A phenylalanine stands out on the first strand of the target, a bacterial anti-sigma factor antagonist, as the only aromatic residue in a site made largely of strand and helix.

Target sequence: MMFSKTVEGDAIRIEISGQLDSMTAPELRPSFEALLQENPKRIVLDLSGLRLIDSSGVGAIVSLFKQVRAAGGAFEVVGVQGQPRSIFQVLRLDRVFNIA

The binder is a nanobody, initially without a reliably modelled position on the target.

Starting sequence: QVQLQESGGGLVMTGGSLRLSCAVSGRTLNLLVAAWFRQAPGKEREFVSGMPLASGKTYSADSVKDRFTISRDKTKNTVYLQMNSLKPEDTAVYYCAASKKWRVDGNYDESQFNYWGQGTQVTVSS

In silico complex, binder last:
């Protein structure tokens, strides 16, 4: 699993690739906490490289989403495909994250 | 737009200690990982120690794991390498490196690092 962060215009872009599951999601917690301390106004979560996700991974993303929105920030998910897209559709998260 | 500057190298006797410093400046908000590499004369550059900046977990090469410690001072924006029980085979140019990408599995390959310092010489005499 790979993680990256870049500034793109007025947003912070977060890329996650590989597998996001019970083995990898806990390793992102410190990075998500550091990101929230920056009080971001807009987050774009790019999941185009994400091949597999489970309930632990979904929980990590939903938790980040809730905390960004609670602080007044905007949050969207882009590039999701394959198994992760199917999971998001089953859980009715496609509209929450503005997924096409 | 990120600059790394090493300092603290020099001549030291076998069994001695040195602390290397890496001052990090410029647009540092996107950095996710820092590491130290070294290159001895006639050898390829090799990984020494690395640290994801958010967690502070440390990873070190087997040859140094009980003697060298990577650390960070967030307030000074500085990364350190504390080098203890130095041996002649530790003689090398030591490089600070950083990256905007982080491989969570801890595999520290030289090619994943985008920013490099100029290096500082460490010489361990017998």
């Amino acid at each position: 699993m790979m993680f990256s962060k870049t500034v793109e215009g007025d947003a912070i872009r977060i890329e996650i690739s590989g597998q996001l599951d019970s083995m990898t999601a806990p390793e992102l917690r410190p990075s998500f906490e550091a990101l929230l301390q920056e009080n971001p106004k807009r987050i774009v979560l790019d999941l185009s490289g994400l091949r597999l996700i489970d309930s632990s991974g979904v929980g990590a993303i939903v938790s980040l989403f809730k905390q960004v929105r609670a602080a007044g920030g905007a949050f969207e998910v882009v590039g999701v495909q394959g198994q992760p897209r199917s999971i998001f559709q089953v859980l009715r998260l496609d509209r929450v994250f503005n997924i096409a | 737009q990120v600059q790394l500057q090493e300092s603290g190298g020099g001549l030291v006797m076998t069994g001695g200690s040195l602390r290397l410093s890496c001052a990090v400046s410029g647009r540092t908000l996107n950095l996710l990982v820092a590491a130290w590499f070294r290159q001895a004369p006639g050898k390829e550059r090799e990984f020494v120690s690395g640290m994801p900046l958010a967690s502070g977990k440390t990873y070190s090469a087997d040859s140094v794991k009980d003697r060298f410690t990577i650390s960070r001072d967030k307030t000074k924006n500085t990364v350190y390498l504390q080098m203890n029980s130095l041996k002649p085979e530790d003689t090398a140019v030591y490089y600070c490196a950083a990256s905007k990408k982080w491989r969570v599995d801890g595999n520290y390959d030289e090619s994943q690092f985008n920013y490099w310092g100029q290096g500082t010489q460490v010489t361990v005499s017998s």

All structures and effects on binding described here are computed, not measured in a laboratory. Each variant is compared with the reference, the best design so far, and its substitutions are kept only where stated. Residues are numbered sequentially along each chain, not by an antibody scheme.

## L29N/K57D

What happens when L29N/K57D puts a polar amide in the unplaced nanobody's CDR1 loop and reverses a charge in CDR2?

Prediction: The pair is predicted to be deleterious. The variant has no dependable placement either, so contacts cannot explain the result.

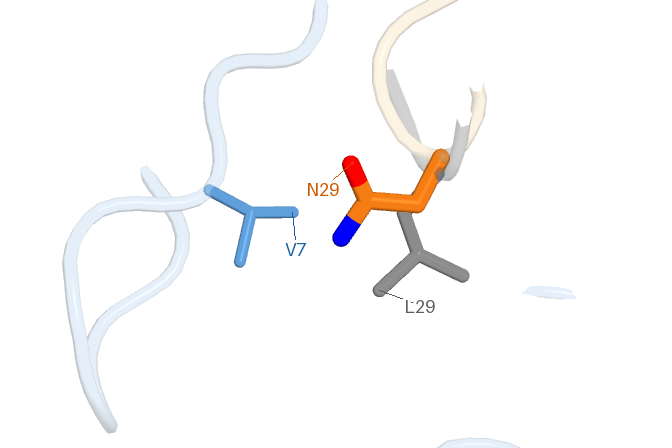
L29N near target V7, with the old side chain in gray, the new one in orange and the target in blue. In every panel, a dashed line is a polar contact in that particular model; the text goes by what most predictions agree on, which may be fewer bonds.

## A54G/V104L

With no contacts yet assignable, how does A54G/V104L fare, removing a methyl group in CDR2 and lengthening a side chain in CDR3?

Prediction: Predicted affinity decreases. The binding mode stays uncertain, and the two effects cannot be separated.

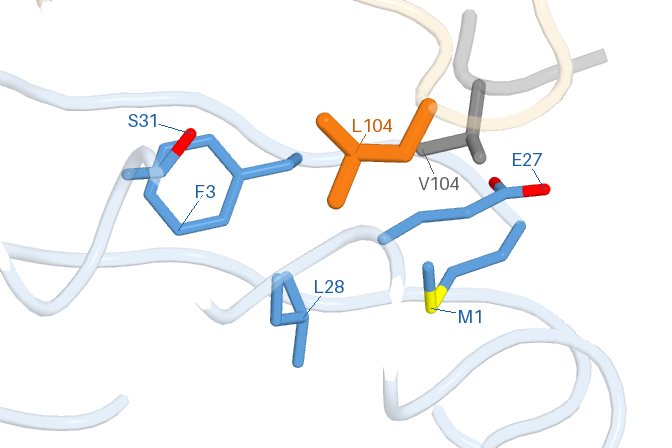
V104L with target M1, F3, E27, L28 and S31.

## K100N/K101T

Two CDR3 lysines likewise have no defined partners. What does K100N/K101T do by making them shorter and uncharged?

Prediction: It is predicted to improve binding and becomes the reference. The nanobody now settles against the target's first strand. Binder N100 pairs backbone to backbone with target K5 and hydrogen-bonds further to that residue's main chain, while binder T101 rests on target M2 and hydrogen-bonds to S4. Short polar side chains may suit this strand better than lysines, which target K5 could repel, but neither substitution can be credited alone.

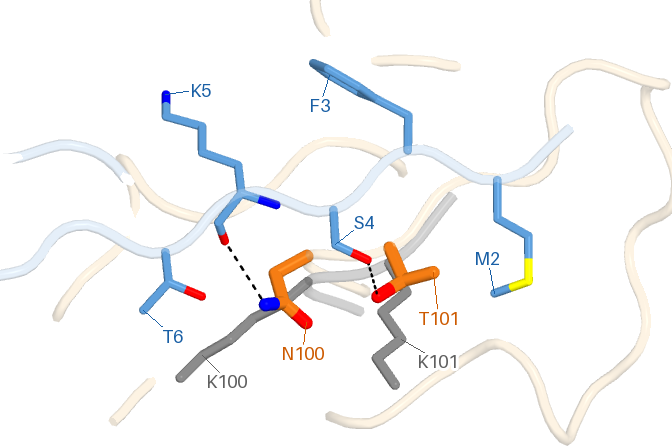
K100N/K101T beside target residues M2 through T6.

## N100W/R103Y

Binder N100 bonds to the backbone of target K5, and binder R103 lies against target M2. What if both become aromatic, in N100W/R103Y?

Prediction: The variant is predicted to bind more weakly. W100 keeps the backbone pairing and adds a backbone hydrogen bond to target S4, Y103 still meets M2, and binder N30 reaches target T6. Asparagine's additional bond to K5 is gone, which may outweigh the gains.

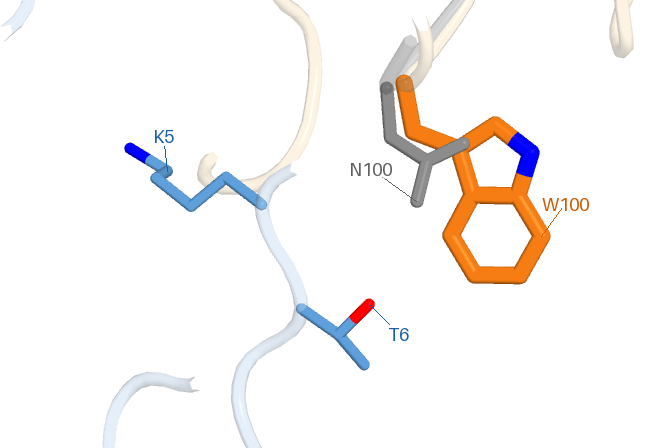
N100W beside target K5 and T6.

## S55R/K57G

In CDR2, S55 sits against target P30 and K57 grazes target E27. What is the effect of S55R/K57G?

Prediction: Predicted binding is sharply reduced, and the nanobody can no longer be placed reliably. Arginine may be too bulky beside P30, or glycine may loosen the loop.

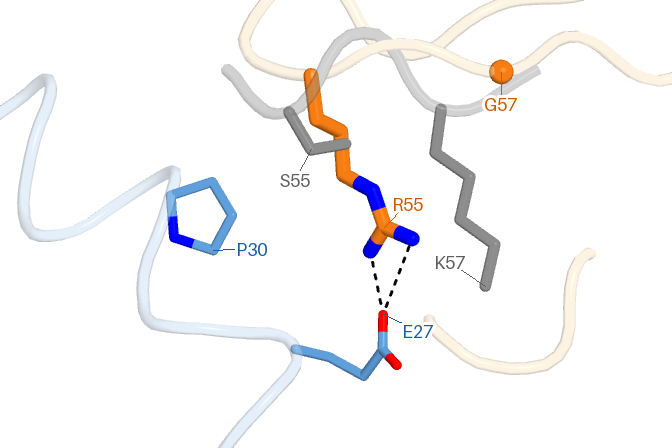
S55R/K57G with target E27 and P30.

## V104F

Binder V104 pairs its backbone with target M1 and contacts both M1 and E27. How does the larger V104F compare?

Prediction: It is predicted to impair binding. F104 retains those interactions and also reaches target F3 and L28, but binder W102 loses contact with E27. The ring probably competes with this tryptophan for space, showing how one residue's gain can cost a neighbor.

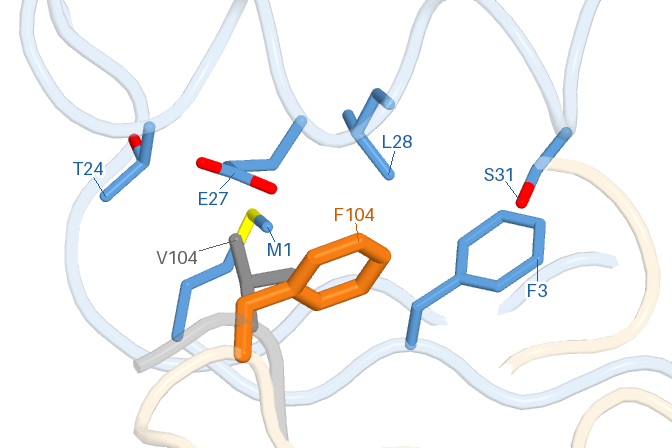
V104F among target M1, F3, T24, E27, L28 and S31.

## R103S/F113Y

Binder R103 leans on target M2, whereas F113 makes no consistent target contact. What follows from R103S/F113Y?

Prediction: Predicted affinity increases, and both substitutions are kept. S103 only brushes target M1 and M2, and Y113 stays off the interface, so contacts do not explain the gain. Shedding a flexible, charged side chain might help, though tyrosine could also be responsible.

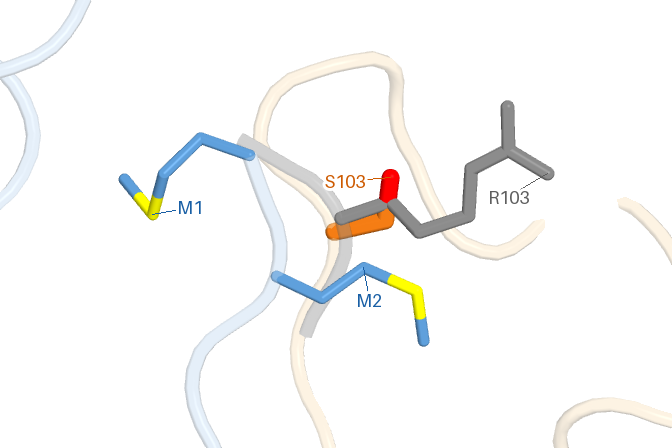
R103S beside target M1 and M2.

## S55D

Binder S55 rests against target P30. What does a negative charge do there, in S55D?

Prediction: The substitution is predicted to be deleterious. D55 makes only glancing contact with P30, perhaps because a carboxylate prefers water to a nonpolar ring.

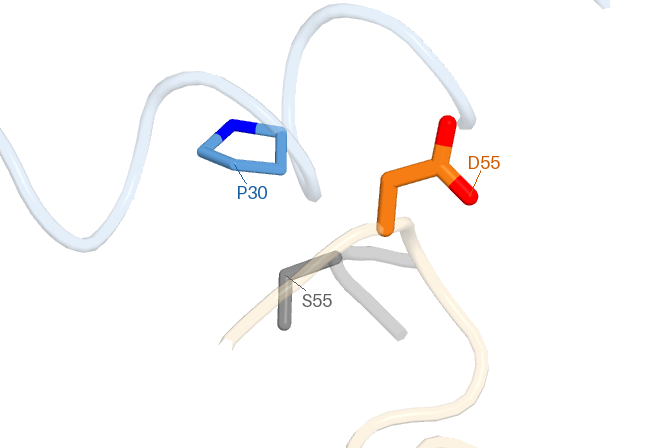
S55D beside target P30.

## S55T

What about S55T, which adds a methyl group at the same contact with target P30?

Prediction: Predicted binding is essentially unchanged, and the reference keeps serine. T55 maintains the contact, suggesting that either small, neutral side chain fits.

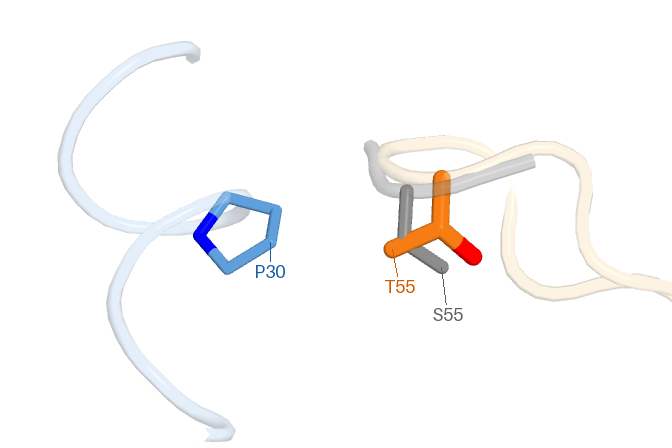
S55T beside target P30.

## A34L

The binder's A34, in CDR1, has no stable contact with the target. What comes of enlarging it through A34L?

Prediction: This is predicted to be beneficial, and leucine joins the reference. L34 has no lasting target contact either, but binder N30 now meets target T6 and binder W102 meets target M1. The effect is probably indirect, with leucine supporting the binding loops from within the nanobody.

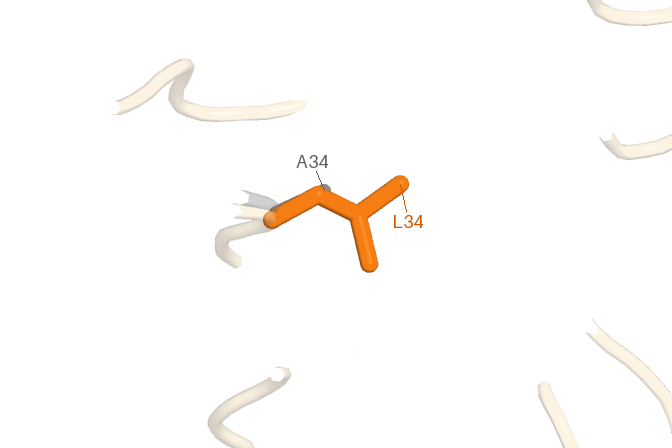
A34L in the binder, with no target residue close enough to be drawn.

## T101E/W102V

Binder T101 touches target M2 and hydrogen-bonds to S4. Binder W102 spans target M1, F3, E27 and L28 while pairing with the F3 backbone. How does T101E/W102V fare?

Prediction: Predicted affinity decreases steeply. E101 touches M2 and S4 without the hydrogen bond, and V102 keeps only the pairing and contact with F3. Valine seems too small to bridge strand and helix, although the lost bond may contribute too.

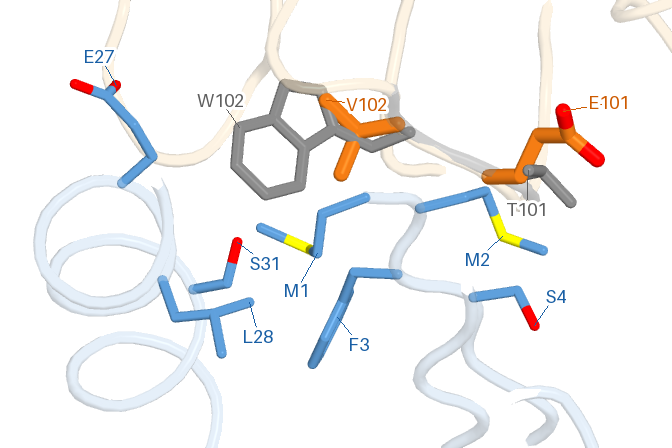
T101E/W102V with target M1 through S4, E27, L28 and S31.

## A54L/S55D

Binder A54 lies against target P30 and S31, and binder S55 against P30. What does A54L/S55D do?

Prediction: The variant is predicted to bind far more weakly, and its placement becomes uncertain. S55D alone is less damaging, so leucine probably adds crowding against the helix.

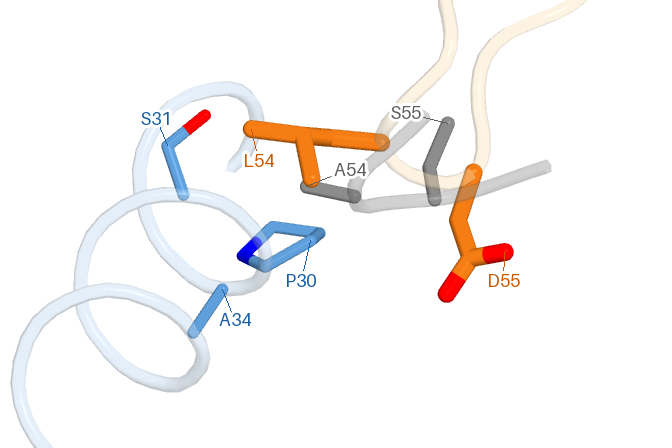
A54L/S55D with target P30, S31 and A34.

## N30S/L32W

In CDR1, N30 touches target T6 and hydrogen-bonds to the V7 backbone, while L32 covers target F3, S4 and K5. What results from N30S/L32W?

Prediction: The pair is predicted to impair binding severely, leaving no trustworthy binding mode. Tryptophan may overfill leucine's space, and serine may be too short to reach V7.

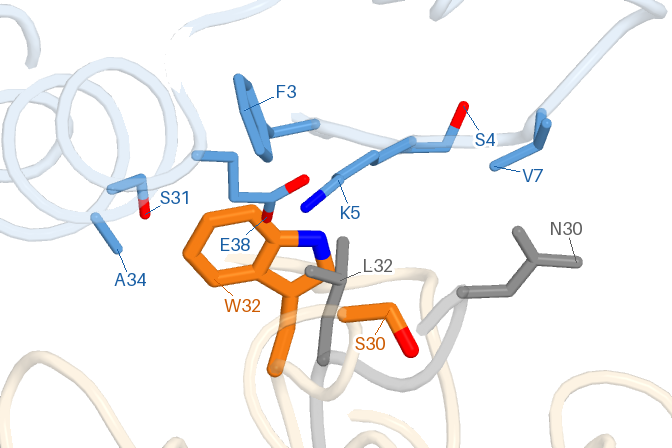
N30S/L32W with target F3, S4, K5, V7, S31, A34 and E38.

## N100K/T101H

Binder N100 bonds to the backbone of target K5, and binder T101 engages target M2 and S4. How does N100K/T101H compare?

Prediction: Predicted binding is reduced. K100 preserves the backbone pairing but lacks the additional bond to K5, while H101 bonds to S4 but gives up M2. Either loss could account for the decline.

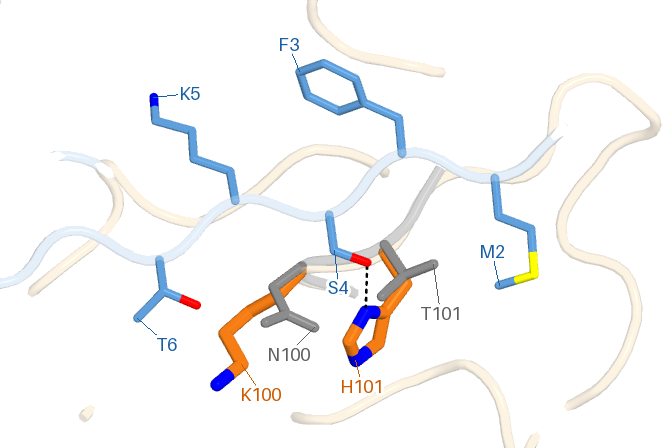
N100K/T101H beside target residues M2 through T6.

## A54T

Binder A54 contacts target P30 and S31. What happens when A54T introduces a branched side chain?

Prediction: It is predicted to be strongly deleterious. T54 stays on P30 but loses S31. Together with the leucine variant, this suggests little room for anything larger than alanine.

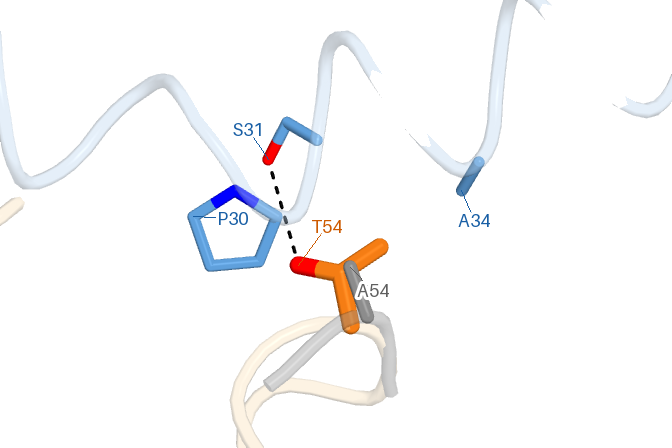
A54T with target P30, S31 and A34.

## L29R

Binder L29 hydrogen-bonds to target K5 through its backbone. What does a long, positive side chain do here, in L29R?

Prediction: The variant is predicted to bind more tightly and becomes the reference. R29 keeps that bond, lies along target V7 and forms a salt bridge with target E38. Arginine likely suits the position because its hydrocarbon stem can cover valine while its charged tip reaches glutamate.

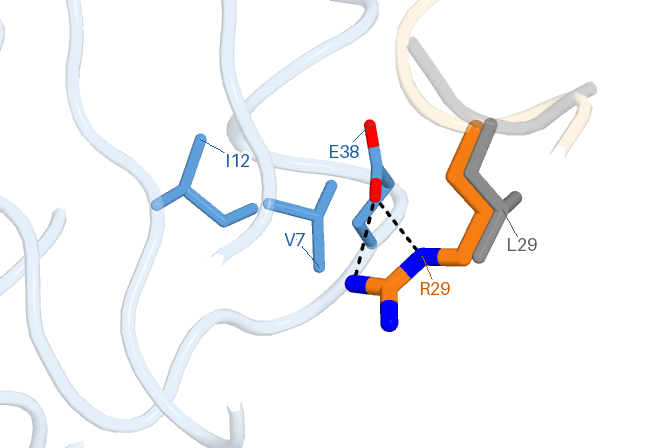
L29R with target V7, I12 and E38.

## The resulting design

The best design overall carries L29R/A34L/K100N/K101T/R103S/F113Y. Its predicted binding is greatly improved over the start, and its interface is modelled with confidence.

Final sequence: QVQLQESGGGLVMTGGSLRLSCAVSGRTRNLLVLAWFRQAPGKEREFVSGMPLASGKTYSADSVKDRFTISRDKTKNTVYLQMNSLKPEDTAVYYCAASNTWSVDGNYDESQYNYWGQGTQVTVSS

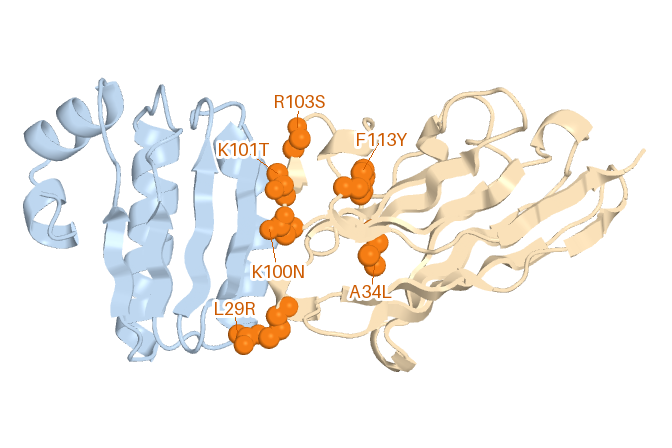
The final complex, with the target in pale blue, the binder in pale orange and side chains that differ from the start as orange spheres.

## What does this target want from a binder?

The predictions favor a CDR3 running along the target's first strand, with binder positions 100, 102 and 104 pairing with the backbones of target K5, F3 and M1. On the binder, they prefer short hydrogen-bonding side chains at 100 and 101, tryptophan at 102 to bridge strand and helix, and a compact valine at 104. S103 and Y113 are favored as a pair, for unclear reasons.

In CDR1, the predictions favor arginine at 29 to reach target E38, asparagine at 30 and leucine at 32 along the strand, and a supporting leucine at 34. In CDR2, facing target P30, they favor alanine at 54 and serine or threonine at 55.

They argue against enlarging binder positions 54 or 104 and against aspartate at 55. With less certainty, since the evidence comes from paired substitutions, they also disfavor arginine at 55, extra bulk at 32 and a small side chain at 102.